The starting design was a helical minibinder of 67 residues, modelled against a response regulator transcription factor from the Terrabacteria group.

Target sequence: MPCLLRGAAPQPINPGAVTQPEELSPSELRVLRHLPTNLTRPEIARALYVSINTINTHIRNVYSKLGAHDRSSAVQCARELGLLSTRLSGTSPK

Starting design: PEELVREFSRPVRTSPGWREAAQNVYDFMMNMGYTDLARRMRAAIESGDKAELVRVYREYQRALAAQ

Structure prediction before any mutation:
């Protein structure tokens, strides 16, 4: 199940405020990192302090950029690309 | 909406993780196209102006509700 994102050339982006890595924006990466958890979409929205509509839009964009059709394939693709750093506690600075 | 503002405001005012909470919201503001609010949020994060963070977040939530 190769991820579309892995094989693509860097996409042309405008310089400046646009995200630089691979094509997922920082907010999309934050949403992606919640997908392996058992949190529902409303729970993710609350954890990130945004509306449910914002989360739904971001999940759709993440799936599209990864070439995924569902949550489990998106999570698998993200792990293969190293986007889910495996820092399970995000608050452990050590 | 007001409860969400209160939930954001608590970590911003009282938590050592307030920069992370504000950065999360900044990233979403940029992705949603609220770039003027996002620039204010970024400036407040850099200066440590927590009151401005809360003001910008309130404006963001009101703008979302007005759509």
């Amino acid at each position: 199940m190769p991820c579309l994102l892995r094989g693509a050339a860097p996409q042309p982006i405008n310089p400046g405020a646009v995200t630089q890595p691979e094509e997922l924006s920082p907010s999309e990466l934050r949403v992606l990192r919640h997908l392996p958890t058992n949190l529902t979409r409303p729970e993710i929205a609350r954890a990130l302090y945004v509306s449910i509509n914002t989360i739904n839009t971001h999940i759709r964009n993440v799936y599209s950029k990864l070439g995924a059709h569902d949550r489990s394939s998106a999570v698998q693709c993200a792990r293969e690309l190293g986007l889910l750093s495996t820092r399970l506690s995000g608050t452990s600075p050590k | 909406p007001e409860e969400l503002v209160r939930e954001f405001s608590r970590p911003v005012r009282t938590s050592p993780g307030w920069r992370e909470a504000a950065q999360n919201v900044y990233d979403f503001m940029m992705n949603m196209g609220y770039t003027d609010l996002a620039r204010r949020m970024r400036a407040a994060i850099e200066s440590g102006d927590k009151a401005e963070l809360v003001r910008v977040y309130r404006e963001y939530q009101r703008a979302l509700a007005a759509q």

The binder's second helix lay across the site. Its Phe28 nestled among target Ser27, Val31, Leu48, Val50, Thr54 and His58, while its Asn24, Asp27 and Asn31 made polar contacts nearby. Binder Phe8, Pro11, Ala21 and Tyr57 gathered around Tyr49 in a target loop, and binder Glu7 formed a salt bridge with target Arg46. All structures and effects on binding described here came from computation, not experiment.

## Design 1: Pro11Val

Pro11, in the binder's first helix, rested against target Tyr49. With valine there, predicted affinity was much higher, and the mutation was carried forward. Val11 still touched Tyr49, and binder Asn24 gained packing against target Leu48. Valine probably kept a compact hydrophobic contact while restoring the helical backbone hydrogen bond that proline cannot donate.

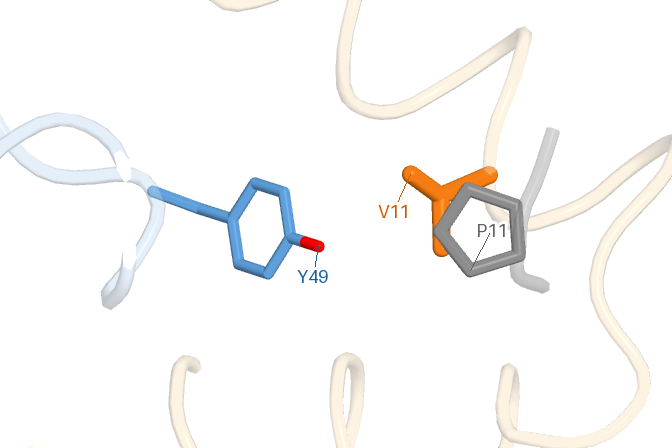
Pro11Val beside target Tyr49, with the old side chain in gray, the new one in orange and the target residue in blue. The close-ups each come from a single predicted structure, whose polar contacts are dashed; the text follows the consensus of the predictions, so the two can differ.

## Design 2: Tyr57Phe

Tyr57, in the binder's fourth helix, leaned on target Tyr49 and hydrogen-bonded to its backbone. Phenylalanine gave lower predicted affinity than the best design so far. The ring now only grazed Tyr49, suggesting that the hydroxyl had helped hold it in place.

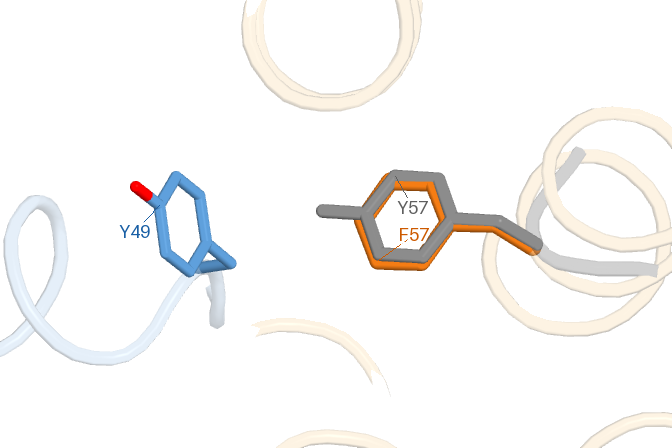
Tyr57Phe beside target Tyr49.

## Design 3: Asn24Trp

Binder Asn24 touched target Arg30 and Leu48 and hydrogen-bonded to the Leu48 backbone. Predicted affinity was far lower with tryptophan, and no reliable binding pose emerged. The large ring may have been hard to accommodate in this version of the interface.

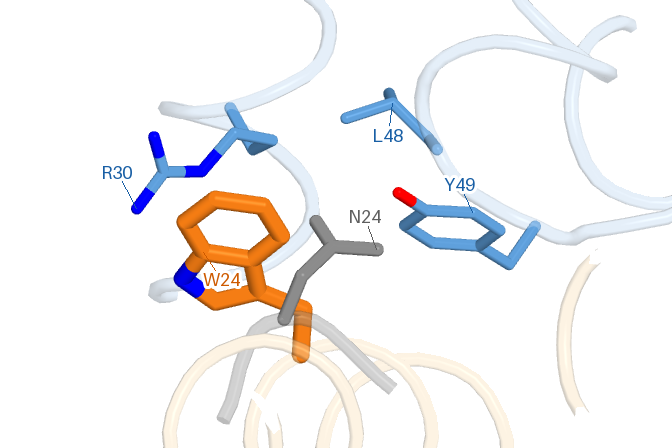
Asn24Trp with target Arg30, Leu48 and Tyr49.

## Design 4: Leu4Arg

Arginine replaced the first helix's Leu4, which lay against target Val50 and Ser51. The result was a much lower predicted affinity. Arg4 kept only the Ser51 contact, and its charged side chain was probably a poor partner for the nonpolar Val50.

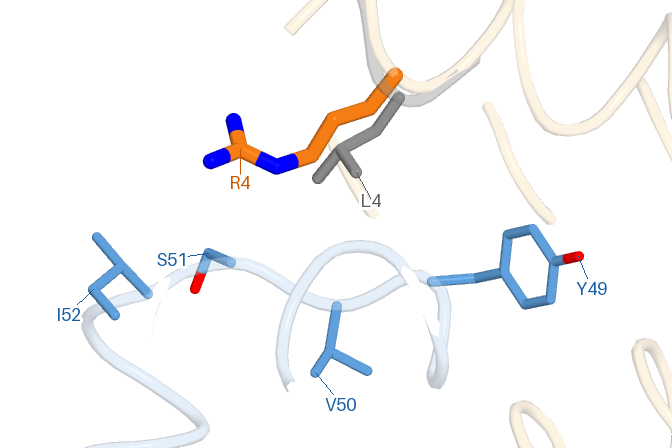
Leu4Arg with target Tyr49, Val50, Ser51 and Ile52.

## Design 5: Asp27Gln

Binder Asp27 contacted target Pro26, Ser27 and Arg30, forming a salt bridge with the arginine. Changing it to glutamine sharply lowered predicted affinity. The binder could not be placed with confidence, perhaps because the longer, neutral side chain could not reproduce that charge pair.

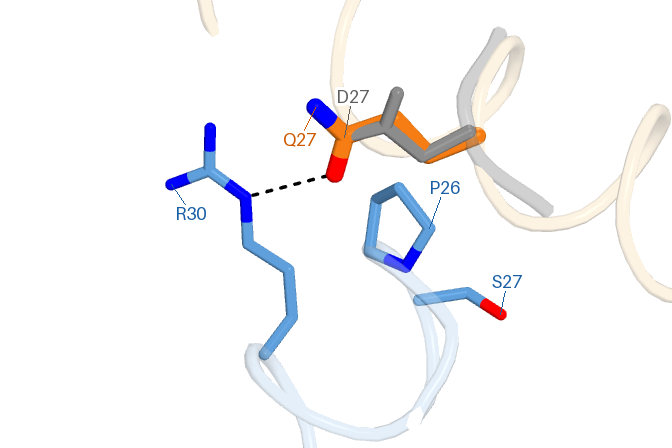
Asp27Gln with target Pro26, Ser27 and Arg30.

## Design 6: Phe28Trp

Binder Phe28, seated in the patch around target Val31, Leu48 and Val50, became tryptophan. Predicted affinity came out far lower, and the pose was uncertain. The patch probably had too little room for a double ring.

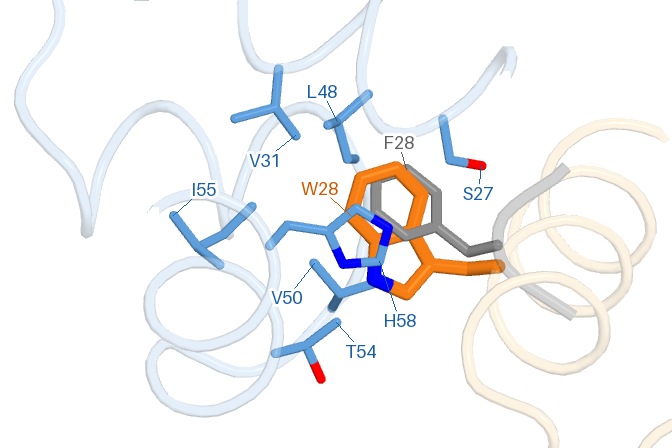
Phe28Trp among target residues including Val31, Leu48, Val50 and His58.

## Design 7: Val11Tyr

Binder Val11, in contact with target Tyr49, was exchanged for tyrosine. Predicted affinity was lower, so valine stayed. Tyr11 touched the same residue, leaving the loss unexplained by contacts, though a compact side chain may simply have fitted better.

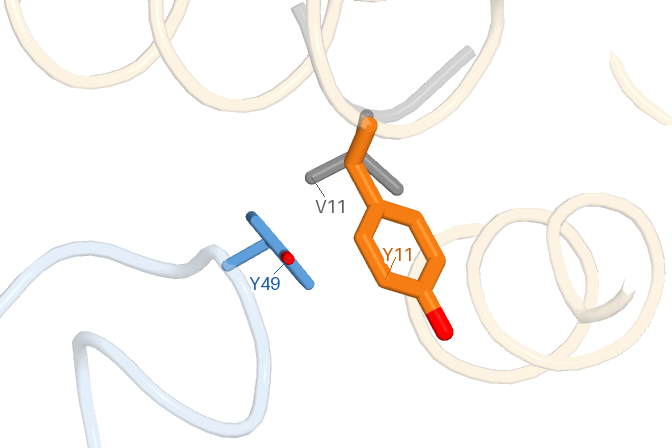
Val11Tyr beside target Tyr49.

## Design 8: Glu7Ile

In the best design so far, binder Glu7 no longer had a consistent target contact. Isoleucine in its place made predicted affinity much lower and left no dependable pose. The contacts did not account for this, although a negative charge near target Arg46 may have mattered.

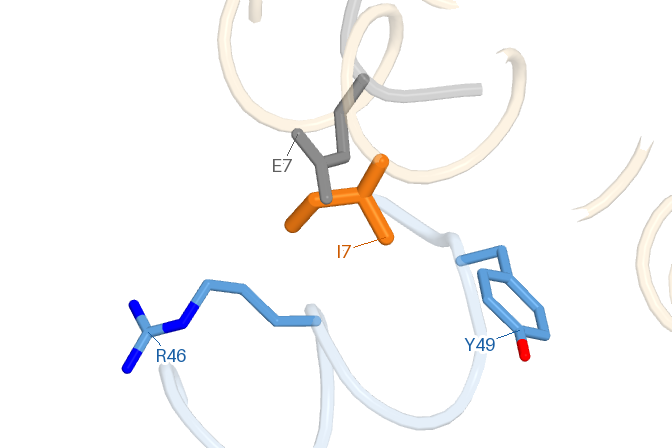
Glu7Ile with target Arg46 and Tyr49.

## Design 9: Ala21Glu

Ala21, in the binder's second helix, sat against target Tyr49. The glutamate variant had far lower predicted affinity and no well-defined placement. A larger, charged group probably crowded the space around the target's ring.

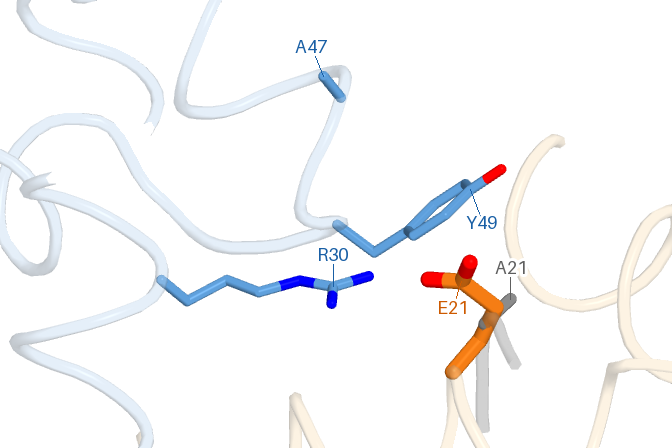
Ala21Glu with target Arg30, Ala47 and Tyr49.

## Design 10: Asp27Glu

This mutation lengthened binder Asp27, the salt-bridge partner of target Arg30, while preserving its charge. Predicted affinity was much lower. Glu27 touched only target Pro26, and the salt bridge was gone. Together with the glutamine result, this suggested that aspartate's short reach mattered and charge alone was insufficient.

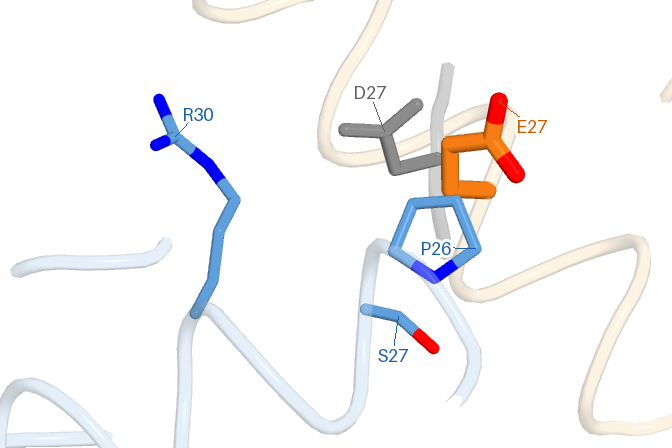
Asp27Glu with target Pro26, Ser27 and Arg30.

## Design 11: Asn31Leu

Binder Asn31 hydrogen-bonded to target Ser25 and His58. Swapping it for leucine lowered predicted affinity greatly, with no trustworthy pose. Leucine is similar in size but its side chain cannot form hydrogen bonds, which probably made it unsuitable for this polar spot.

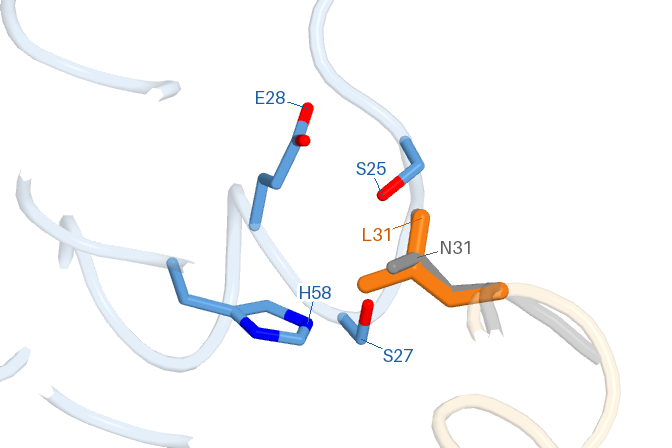
Asn31Leu laid onto the earlier design's pose, with target Ser25, Ser27, Glu28 and His58.

## Design 12: Phe28Ser

Serine took the place of binder Phe28 against target Val31, Leu48, Val50 and their neighbours. Predicted affinity was far lower, and the binder's position was unresolved. A small polar group presumably left the patch unfilled. With both larger and smaller residues disfavored, phenylalanine appeared well matched to it.

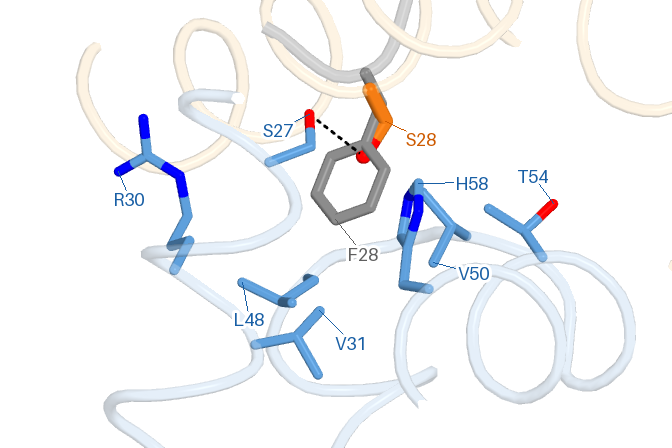
Phe28Ser among target residues including Val31, Leu48, Val50 and His58.

## Design 13: Leu64Glu

Leu64, in the binder's fourth helix, had no lasting contact with the target. Glutamate there gave much higher predicted affinity and joined Val11 in the best design so far. Glu64 hydrogen-bonded to target Ser51 and Thr54. Elsewhere, binder Glu3 gained a salt bridge with target Arg46, while binder Asp27 lost its packing against target Arg30. The gain probably came from offering the target's hydroxyls an acceptor that leucine lacked.

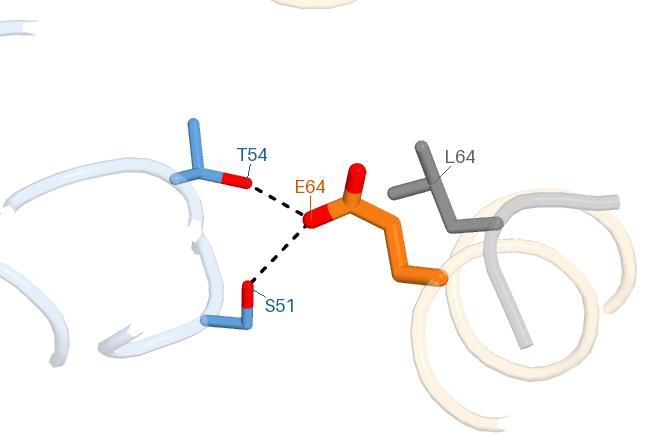
Leu64Glu with target Ser51 and Thr54.

## Design 14: Asn31Asp

Binder Asn31, hydrogen-bonded to target Ser25 and His58 and packed against the latter, became aspartate. This lowered predicted affinity. Asp31 kept both bonds and added one to target Ser27, but lost the His58 packing. Binder Leu4 also left target Val50, and binder Asn24 lost its bond to target Leu48. Those losses, or repulsion from target Glu28, may have outweighed the added bond.

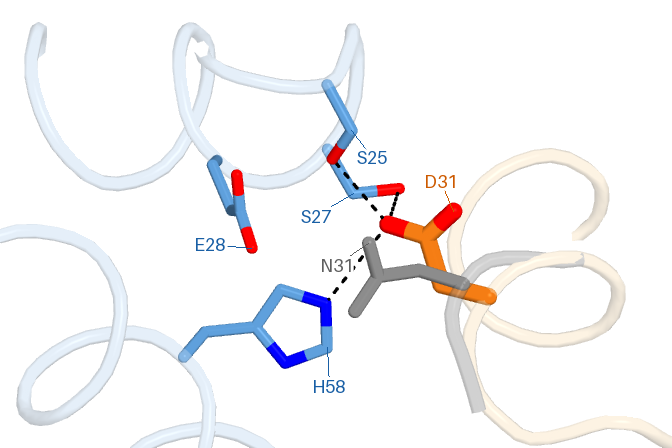
Asn31Asp with target Ser25, Ser27, Glu28 and His58.

## Design 15: Gln61Lys

Gln61, in the binder's fourth helix, only brushed target Tyr49, Val50 and Ser51. With lysine, predicted affinity was lower. The same faint contacts remained, so they offered no explanation.

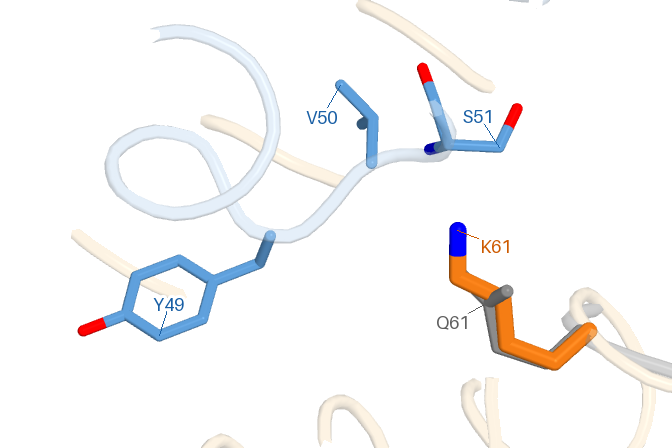
Gln61Lys with target Tyr49, Val50 and Ser51, the old binder laid onto the new pose.

## Design 16: Glu64Gly

Glycine removed the side chain of binder Glu64, which had bonded to target Ser51 and Thr54. Much lower predicted affinity followed. Gly64 made no persistent contact, supporting the idea that those bonds mattered, though glycine may also have loosened the helix.

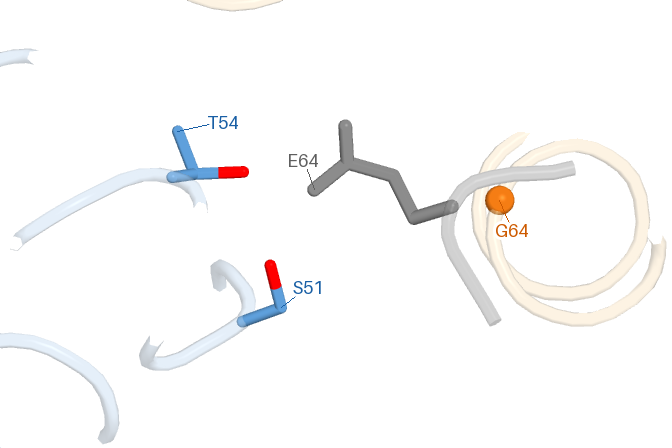
Glu64Gly with target Ser51 and Thr54.

## Design 17: Phe8Glu

The first helix's Phe8, which packed against target Tyr49, was changed to glutamate. Predicted affinity was lower than for the best design so far. Glu8 found no steady partner, and binder Glu3, Leu4 and Asn24 lost contacts while binder Tyr60 and Glu64 gained some. The gains apparently could not compensate for giving up aromatic packing and disturbing the rest of the interface.

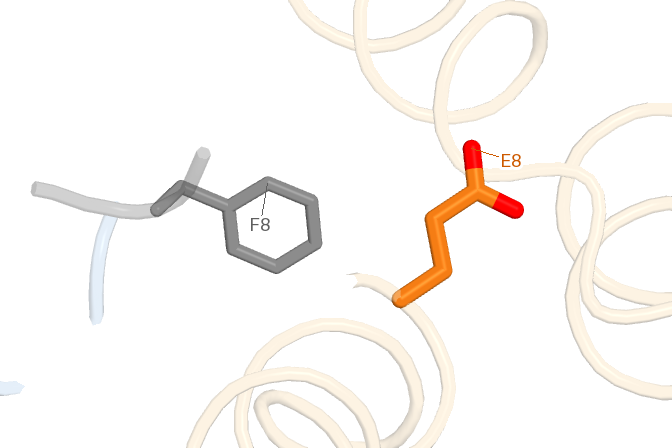
Phe8Glu with the old binder laid onto the new pose and no target residue close enough to draw.

## Design 18: Asn24Trp

Binder Asn24, still touching target Arg30 and Leu48 and bonded to the Leu48 backbone, became tryptophan. Predicted affinity was higher, and the mutation was kept. Trp24 preserved those interactions and also reached target Tyr49. Binder Asn31 gained a hydrogen bond to target Glu28, binder Tyr60 met target Val50, and binder Leu4 shifted from target Val50 to Arg46. Binder Ala21 and Asp27 lost their packing against target Tyr49 and Pro26, respectively.

The same mutation had been strongly disfavored in design 3, which differed only in lacking Leu64Glu. Glu64 may have settled the binder in a position that made room for the ring.

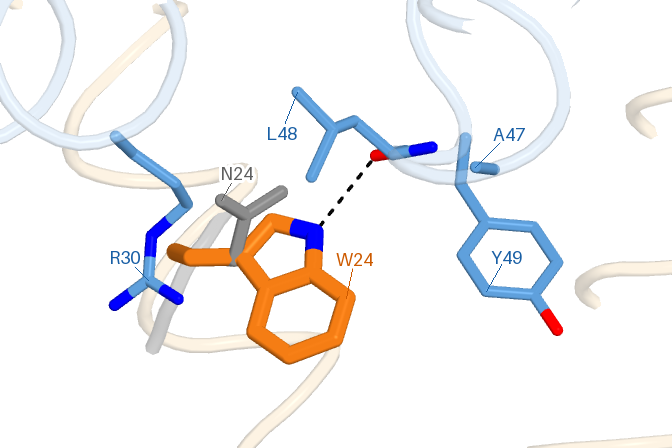
Asn24Trp with target Arg30, Ala47, Leu48 and Tyr49.

## Design 19: Gln61Arg

Arginine replaced binder Gln61, which skimmed target Tyr49, Val50 and Ser51. Predicted affinity was far lower, so glutamine remained. Arg61 packed against Ser51, and binder Asp27 regained target Pro26. However, binder Tyr60 lost its hydrogen bonds to target Ser51 and Thr54, as did binder Asn31 to target Glu28. Since lysine was also disfavored, a long, positive side chain probably suited this position poorly.

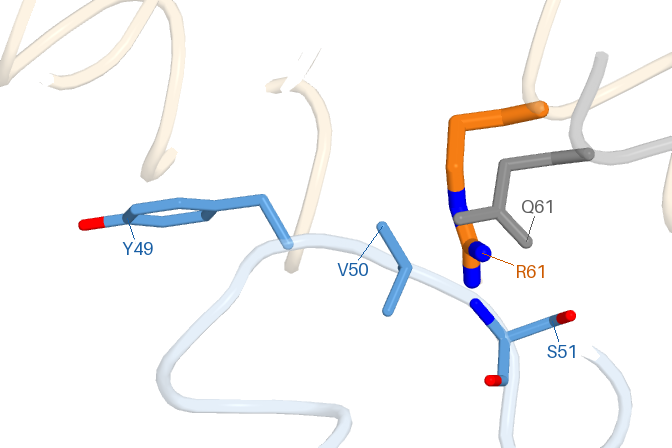
Gln61Arg with target Tyr49, Val50 and Ser51.

## What the predictions favored

Design 18 was the best overall. It carried Pro11Val, Asn24Trp and Leu64Glu, with a confidently modelled interface and much higher predicted affinity than the starting design.

Final design: PEELVREFSRVVRTSPGWREAAQWVYDFMMNMGYTDLARRMRAAIESGDKAELVRVYREYQRAEAAQ

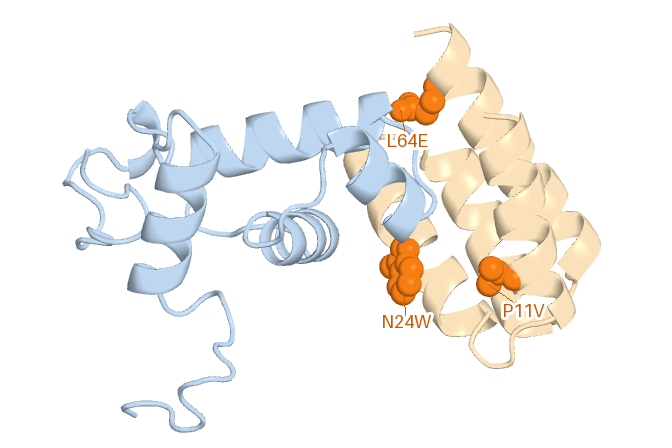
The whole final complex, with the target in pale blue, the binder in pale orange and the side chains changed by Pro11Val, Asn24Trp and Leu64Glu as orange spheres.

The predictions favored a binder that filled the target's Val31, Leu48 and Val50 patch with phenylalanine at position 28. Around target Tyr49, they favored an aromatic Phe8, a compact Val11 and a Tyr57 whose hydroxyl reached the target backbone. Tryptophan at binder position 24 extended this packing, but helped only with Glu64 present.

The preferred polar anchors were a neutral amide at binder position 31, facing target Ser25, Glu28 and His58, and glutamate at position 64, which in the final model bonded to target Ser51, Asn53 and Thr54. Binder Glu3 and Leu4 engaged target Arg46, and binder Met32 and Tyr60 added contacts around target Thr54. Binder Glu7, Ala21 and Asp27 outperformed their tested replacements, although none was among the final interface contacts.

On the binder, the predictions argued against resizing Phe28, lengthening Asp27, removing the hydrogen-bonding groups at 31, 57 or 64, introducing negative charge at 8, 21 or 31, and introducing positive charge at 4 or 61.